# Side-chain edits in a minibinder against ferredoxin

This site on ferredoxin posed a problem of mixed chemistry. Arginines, lysines and an aspartate lay among threonine, cysteine, methionine and leucine side chains, many of them on loops. A binder had to cover the nonpolar groups while compensating any charges it removed from water.

Target sequence: MAKINVKGYGTYTIENGTKLVNALEDHGVDILHRCGGKARCTTCRVEVLAGDLGAMNEMEQALIQSKGLPDNVRLSCQVTVQEDADIVPVMTVQKDGLDPGPRPAE

Starting minibinder, 79 residues: SEEAGKRLIEFYKNEPKKVDKILSKNVSKKDKKFFYKLFDKLSKMPDYSKVIDAFEKEADENNKDDVYSVLIDLIEEAR

All structures and outcomes here were computed, so each verdict reflects a predicted interface and not a measured affinity. Target residues are identified as such, and all others belong to the binder.

In the starting model, helix 5 supplied much of the interface. Y68 and I72 lay against target loops, while D65, D66 and E76 paired with target R40, K67 and R45, respectively. Helix 4 offered D53 and E56 to target R34. Each variant was made from, and compared with, the best design so far, called the incumbent.

## D60H and E76R

The combination of D60H and E76R was predicted to be harmless, and the starting design remained the incumbent. Loop residue 60 exchanged a salt bridge to target R40 for a hydrogen bond and packing. On helix 5, R76 left target R45 for target D96 and the backbone of target V90. The new contacts may have offset the lost ones.

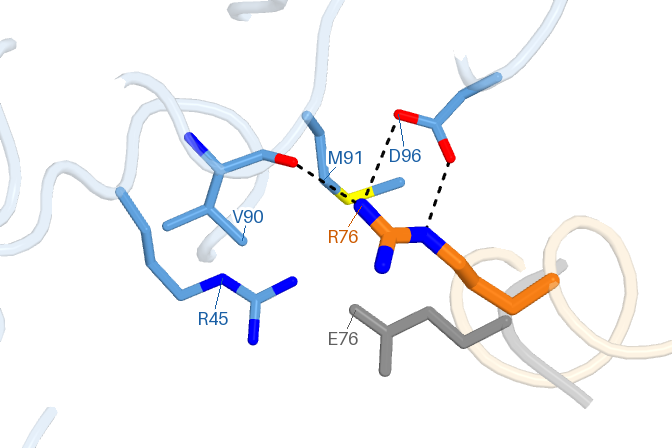
E76R beside target R45, V90, M91 and D96, with the old side chain gray, the new one orange and target residues blue. Dashes in these pictures mark polar contacts in a single prediction; the text follows the consensus of the predictions, so the two can differ.

## N26Q

N26Q was disfavored by the calculation. Neither amide made steady contact with the target from helix 2. Elsewhere, E56 lost its packing against target R34, and R79 approached the like charge of target K95, but local contacts did not explain the result.

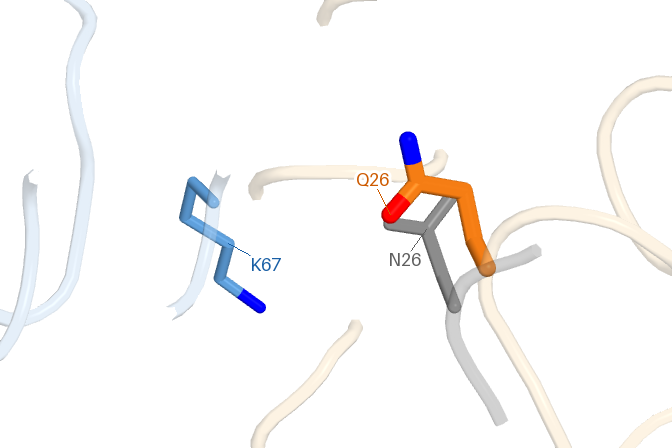
N26Q shown with target K67.

## E77A

Predicted affinity held level with E77A, which was not retained. This helix 5 position had no steady target partner before or after, so its carboxylate appeared dispensable. R79 again approached target K95, suggesting that this proximity alone cost little.

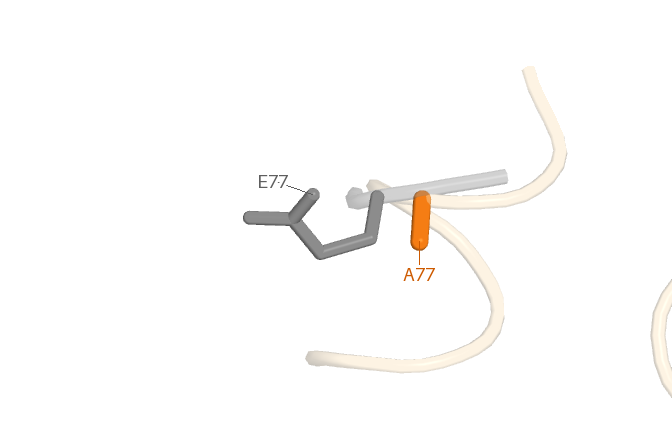
E77A, with no target residue near enough to draw.

## E2S, E3K and I72Y

Together, E2S, E3K and I72Y were predicted to boost binding, and all were carried forward. Positions 2 and 3 on helix 1 made no steady target contact in either form. On helix 5, I72 had rested against target T42, T43 and M91. Tyrosine kept the latter two, reached target C41 and R34, and hydrogen-bonded to that arginine.

Elsewhere, A4 met target L98 and D73 paired with target K67, replacing contacts from I75 and S69. A broad ring with a polar tip plausibly suited this mixed surface, although the variant did not isolate its contribution.

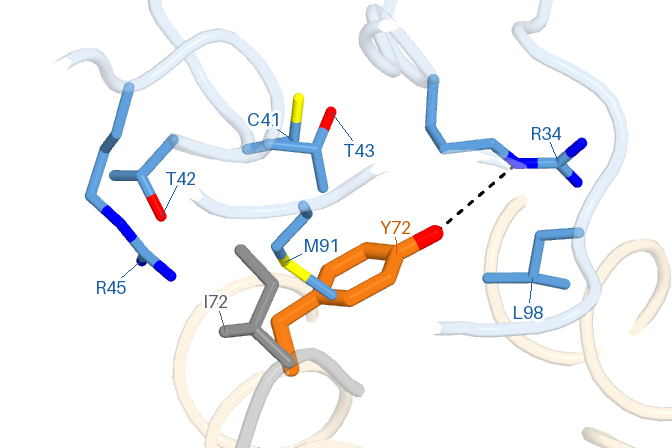
I72Y among target R34, C41, T42, T43 and M91.

## N26Y, D73E and E76D

Predicted affinity fell with N26Y, D73E and E76D. Position 26 lost a marginal contact with target K67, and position 73 lost its salt bridge to the same lysine. The shorter D76 gave up both target R45 and M91. Because both acid edits preserved charge, the losses suggested that side-chain reach mattered.

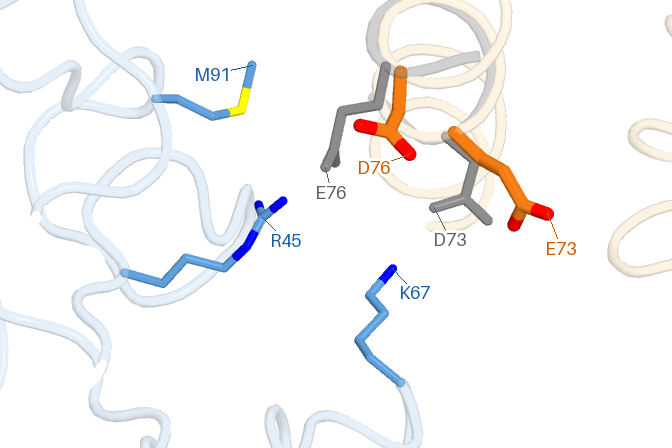
E76D and D73E with target R45, K67 and M91.

## R7A

R7A was predicted to be harmful. The helix 1 arginine had only grazed target D96, and alanine made no steady contact. A4 also separated from target L98, although S69 gained a backbone hydrogen bond with target K67. The arginine may have helped position helix 1.

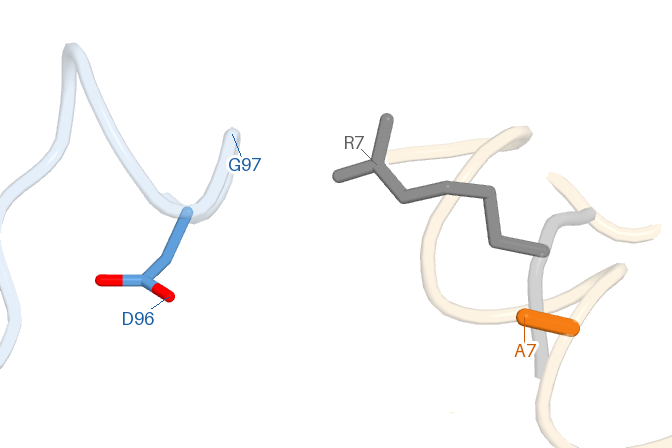
R7A near target D96 and G97.

## I9L, N26Y and E76D

The calculation was indifferent to I9L, N26Y and E76D, and the incumbent stood. Position 9 on helix 1 stayed out of contact, while Y26 leaned against target K67. D76 lost target M91 but this time kept the salt bridge to target R45. Preserving that bridge and D73 may explain the difference from the earlier variant containing D73E.

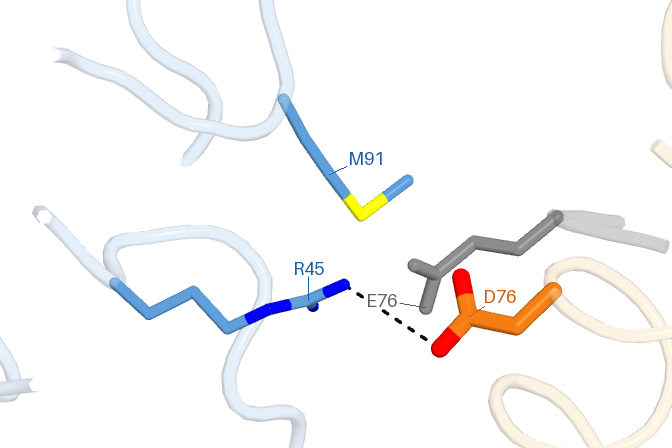
E76D beside target R45 and M91.

## E56D

E56D left predicted affinity about the same and was not adopted. The shorter helix 4 acid kept its salt bridge to target R34 but no longer packed against it, while R79 gained a hydrogen bond to the backbone of target V90. Glutamate's extra methylene apparently added little.

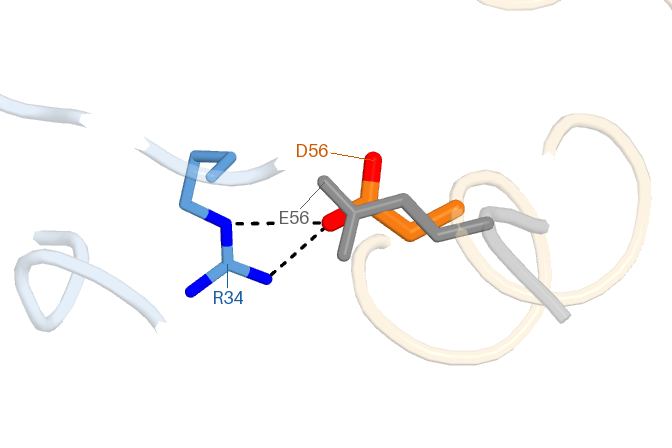
E56D next to target R34.

## A4N and E76W

The pair A4N and E76W was strongly disfavored by the calculation. On helix 1, N4 traded nonpolar contact with target L98 for a hydrogen bond to the backbone of target D96. W76 merely brushed target R45, and both it and Y72 lost packing with target M91. Removing a salt bridge along with nonpolar contacts probably outweighed the new hydrogen bonding, though neither edit was tested alone.

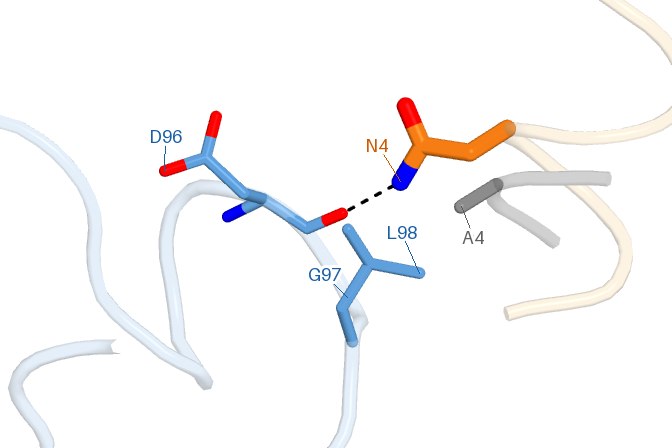
A4N with target D96, G97 and L98.

## D60S and Y72Q

With D60S and Y72Q, predicted affinity fell sharply. The edits removed an acid paired with target R40 and the ring that spanned target R34, C41, T43 and M91. The binder could not be placed reliably, so no new contacts could be interpreted or either edit singled out.

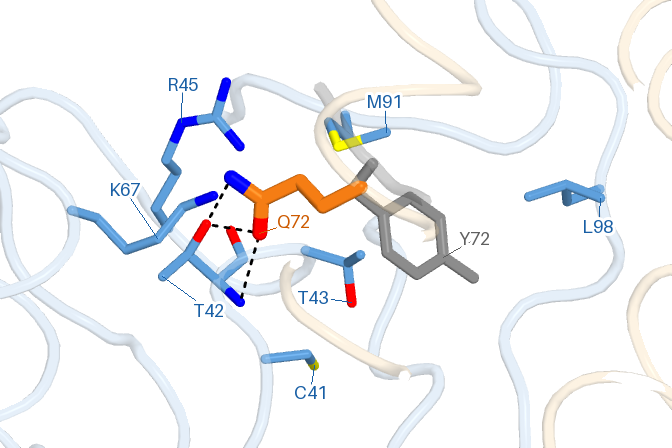
Y72Q with target residues including C41, T43, M91 and L98.

## Y72M

Y72M was predicted to diminish binding. Methionine still lay against target R34 and T43 but lost the hydrogen bond and the contacts with target C41 and M91. New contacts from R7 and R79 evidently did not compensate. A flexible nonpolar chain seemed an incomplete substitute for tyrosine's ring and hydroxyl.

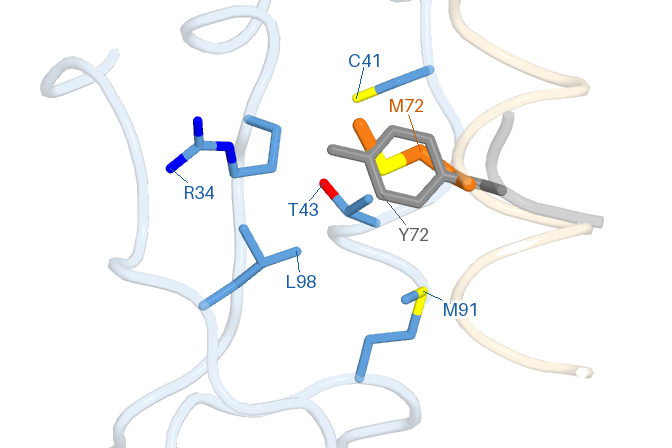
Y72M among target R34, C41, T43, M91 and L98.

## K30E, Y68L and E76D

The calculation disfavored K30E, Y68L and E76D as a set. Position 30 on helix 3 had no steady target contact with either charge. Y68 had covered target C35, R40 and C41, whereas leucine only skimmed the arginine. D76 kept its bridge to target R45 but lost target M91 and sat near the like charge of target D96. Any of the edits could have contributed.

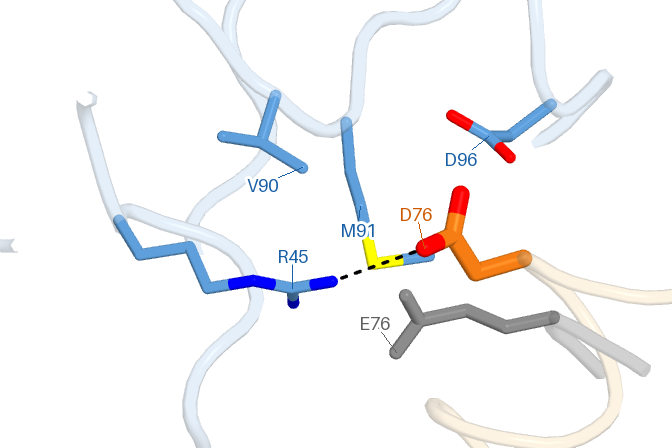
E76D with target R45, V90, M91 and D96.

## Y68L

On its own, Y68L was predicted to be helpful, and the variant became the incumbent. Leucine again surrendered the packing against target C35, R40 and C41, and E56 packed less against target R34. Helix 1, however, gained contacts: K3 met target G97, A4 formed a backbone-to-backbone hydrogen bond with that glycine, and R7 bonded to the backbone of target K95.

The smaller side chain may have let the binder settle differently. The preceding loss therefore probably involved K30E, E76D or their combination with leucine.

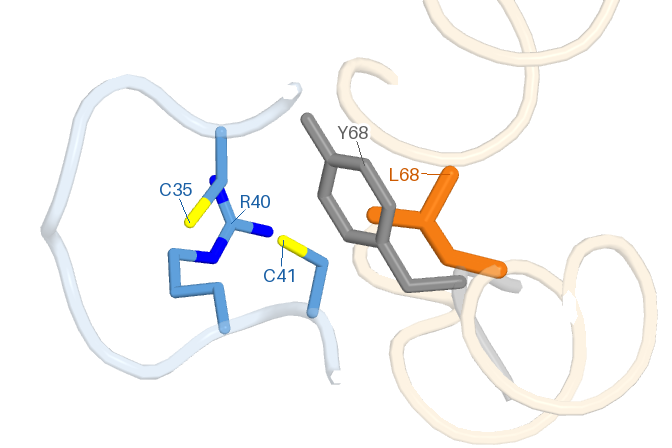
Y68L beside target C35, R40 and C41.

## I9L, N63G and D73E

The variant carrying I9L, N63G and D73E was disfavored by the calculation. Neither position 9 nor loop position 63 steadily touched the target. E73 again lost the salt bridge to target K67, which paired with D66 instead. This fitted a preference for aspartate at 73, although glycine could also have loosened the loop.

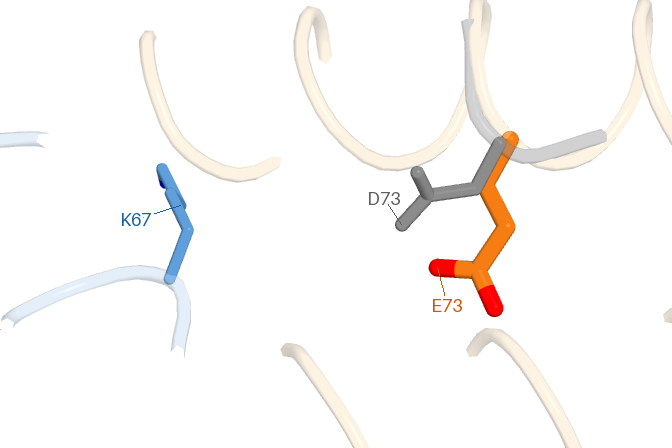
D73E shown with target K67.

## N26Y and E76D

N26Y with E76D was predicted to diminish binding greatly. Local contacts hardly changed: position 26 still grazed target K67, and position 76 still paired with target R45. Farther away, A4 and R7 lost their hydrogen bonds to the target backbone, and R79 approached the like charge of target R45.

Both edits had been tolerated alongside I9L when position 68 was tyrosine. Here, maintaining the bridge with a shorter acid may have disturbed the fit of helix 1.

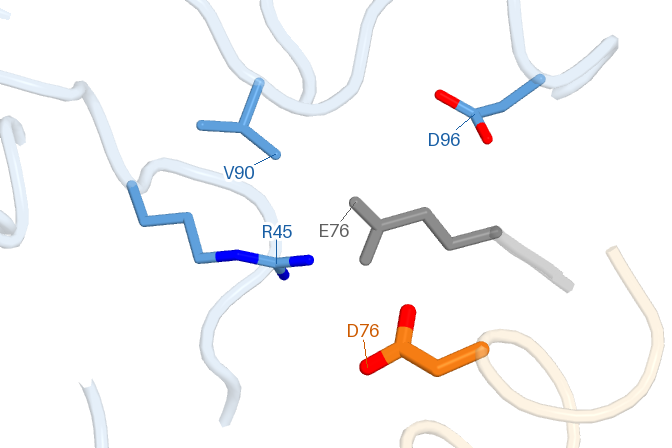
E76D near target R45, V90 and D96.

## K3I and E56D

Predicted affinity rose with K3I and E56D, and both entered the incumbent. Isoleucine lay against target G97, as lysine had. D56 and D53 lost their salt bridges to target R34, and A4 lost its backbone hydrogen bond. In exchange, D65, S69 and Y72 gained packing against target R40, C41 and L98, respectively.

Broader packing may have outweighed the polar losses. The earlier neutral result for E56D pointed toward K3I, but it came from a different incumbent.

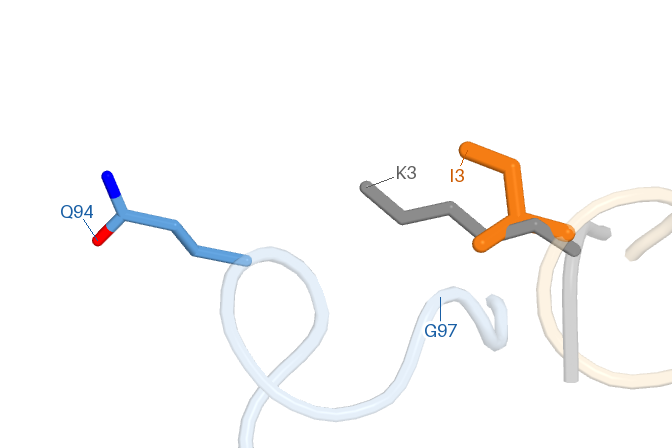
K3I beside target Q94 and G97.

## D73L and R79E

Combining D73L with R79E was predicted to be very harmful. L73 touched target K67 but could not pair with its charge. The terminal R79 had bridged to target D96 and hydrogen-bonded to the backbone of target V90. Glutamate instead paired with target K95 while lying near the like charge of target D96. Packing on target G97 and L98 also receded. Either charge edit could have driven the decline.

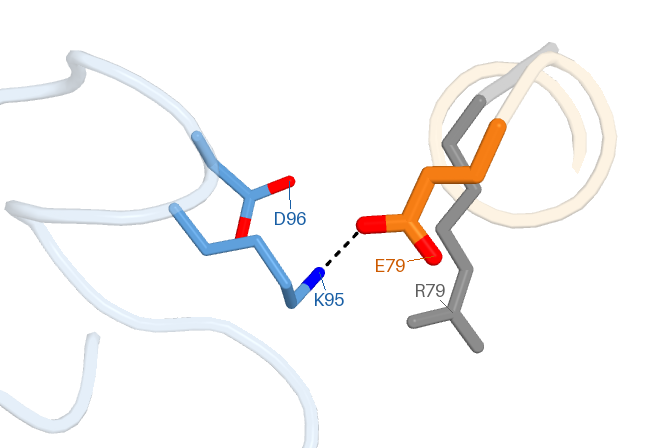
R79E with target K95 and D96, the old binder superimposed on the new pose.

## S1M, I75M and R79Q

A large fall in predicted affinity followed S1M, I75M and R79Q. M1 lost the N-terminal backbone hydrogen bond to target G97, and Q79 made only glancing contact with target K95 and D96. M75 on helix 5 still met target L98, but the pose shifted and I3, R7 and Y72 each lost a contact.

Weaker anchoring at both termini was a plausible cause. As in the preceding variant, restored salt bridges from D53 and D56 to target R34 did not rescue the design.

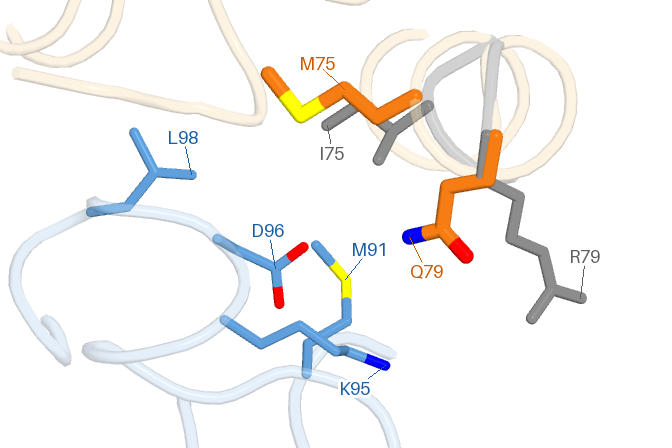
R79Q and I75M with target M91, K95, D96 and L98, the old binder superimposed on the new pose.

## R7K

R7K lowered predicted affinity. Lysine kept the positive charge but lost the hydrogen bond to the backbone of target K95, although A4 gained contact with target G97. Together with R7A, this suggested that arginine's reach and hydrogen-bonding geometry mattered beyond its charge.

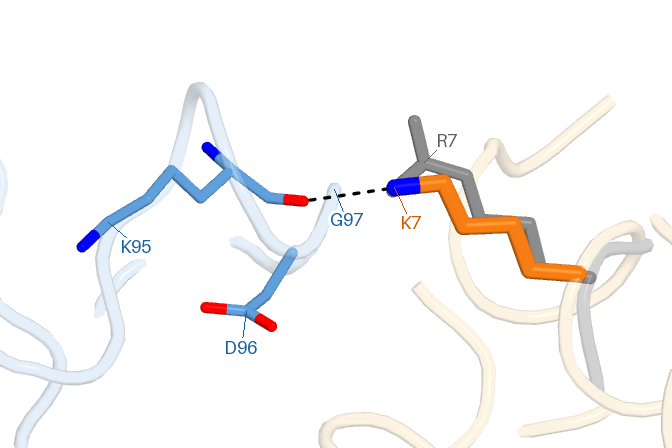
R7K near target K95, D96 and G97.

## The resulting design and the target's preferences

The best design was the variant that introduced K3I and E56D. It differed from the start by E2S, E3I, E56D, Y68L and I72Y, was strongly favored over it by the calculation, and had a confidently predicted interface.

Final sequence: SSIAGKRLIEFYKNEPKKVDKILSKNVSKKDKKFFYKLFDKLSKMPDYSKVIDAFDKEADENNKDDVLSVLYDLIEEAR

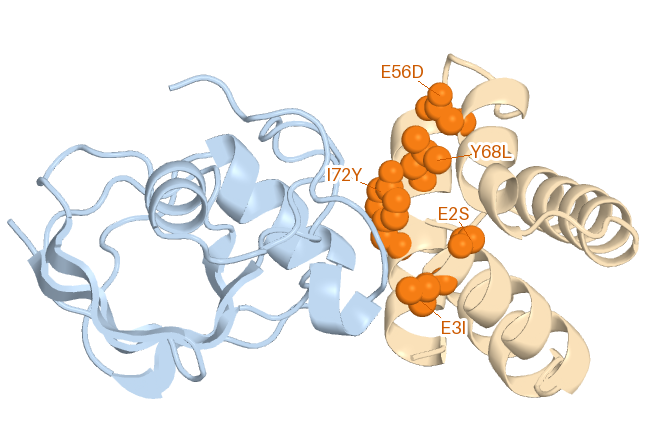
The final complex, with the target pale blue, the binder pale orange and side chains that differ from the start as orange spheres.

The predictions favored a packed center with precisely placed polar groups around it. Tyrosine was preferred at 72, where it covered target R34, C41, T43 and L98, while the smaller leucine was preferred at 68. Nonpolar A4, I52 and I75 also met target L98, and S1 and I3 engaged target G97.

Around this center, the favored design paired D65, D73 and E76 with target R40, K67 and R45, respectively. Arginines at 7 and 79 reached the target backbone, and R79 also paired with target D96. Salt bridges to target R34 appeared dispensable.

The predictions argued against replacing Y72 or R7. With less certainty, because the edits came in groups, they also argued against replacing D73 or R79 and against a bulky aromatic at 76. Shortening E76 was tolerated in only one setting, so preserving charge did not ensure that predicted binding was preserved.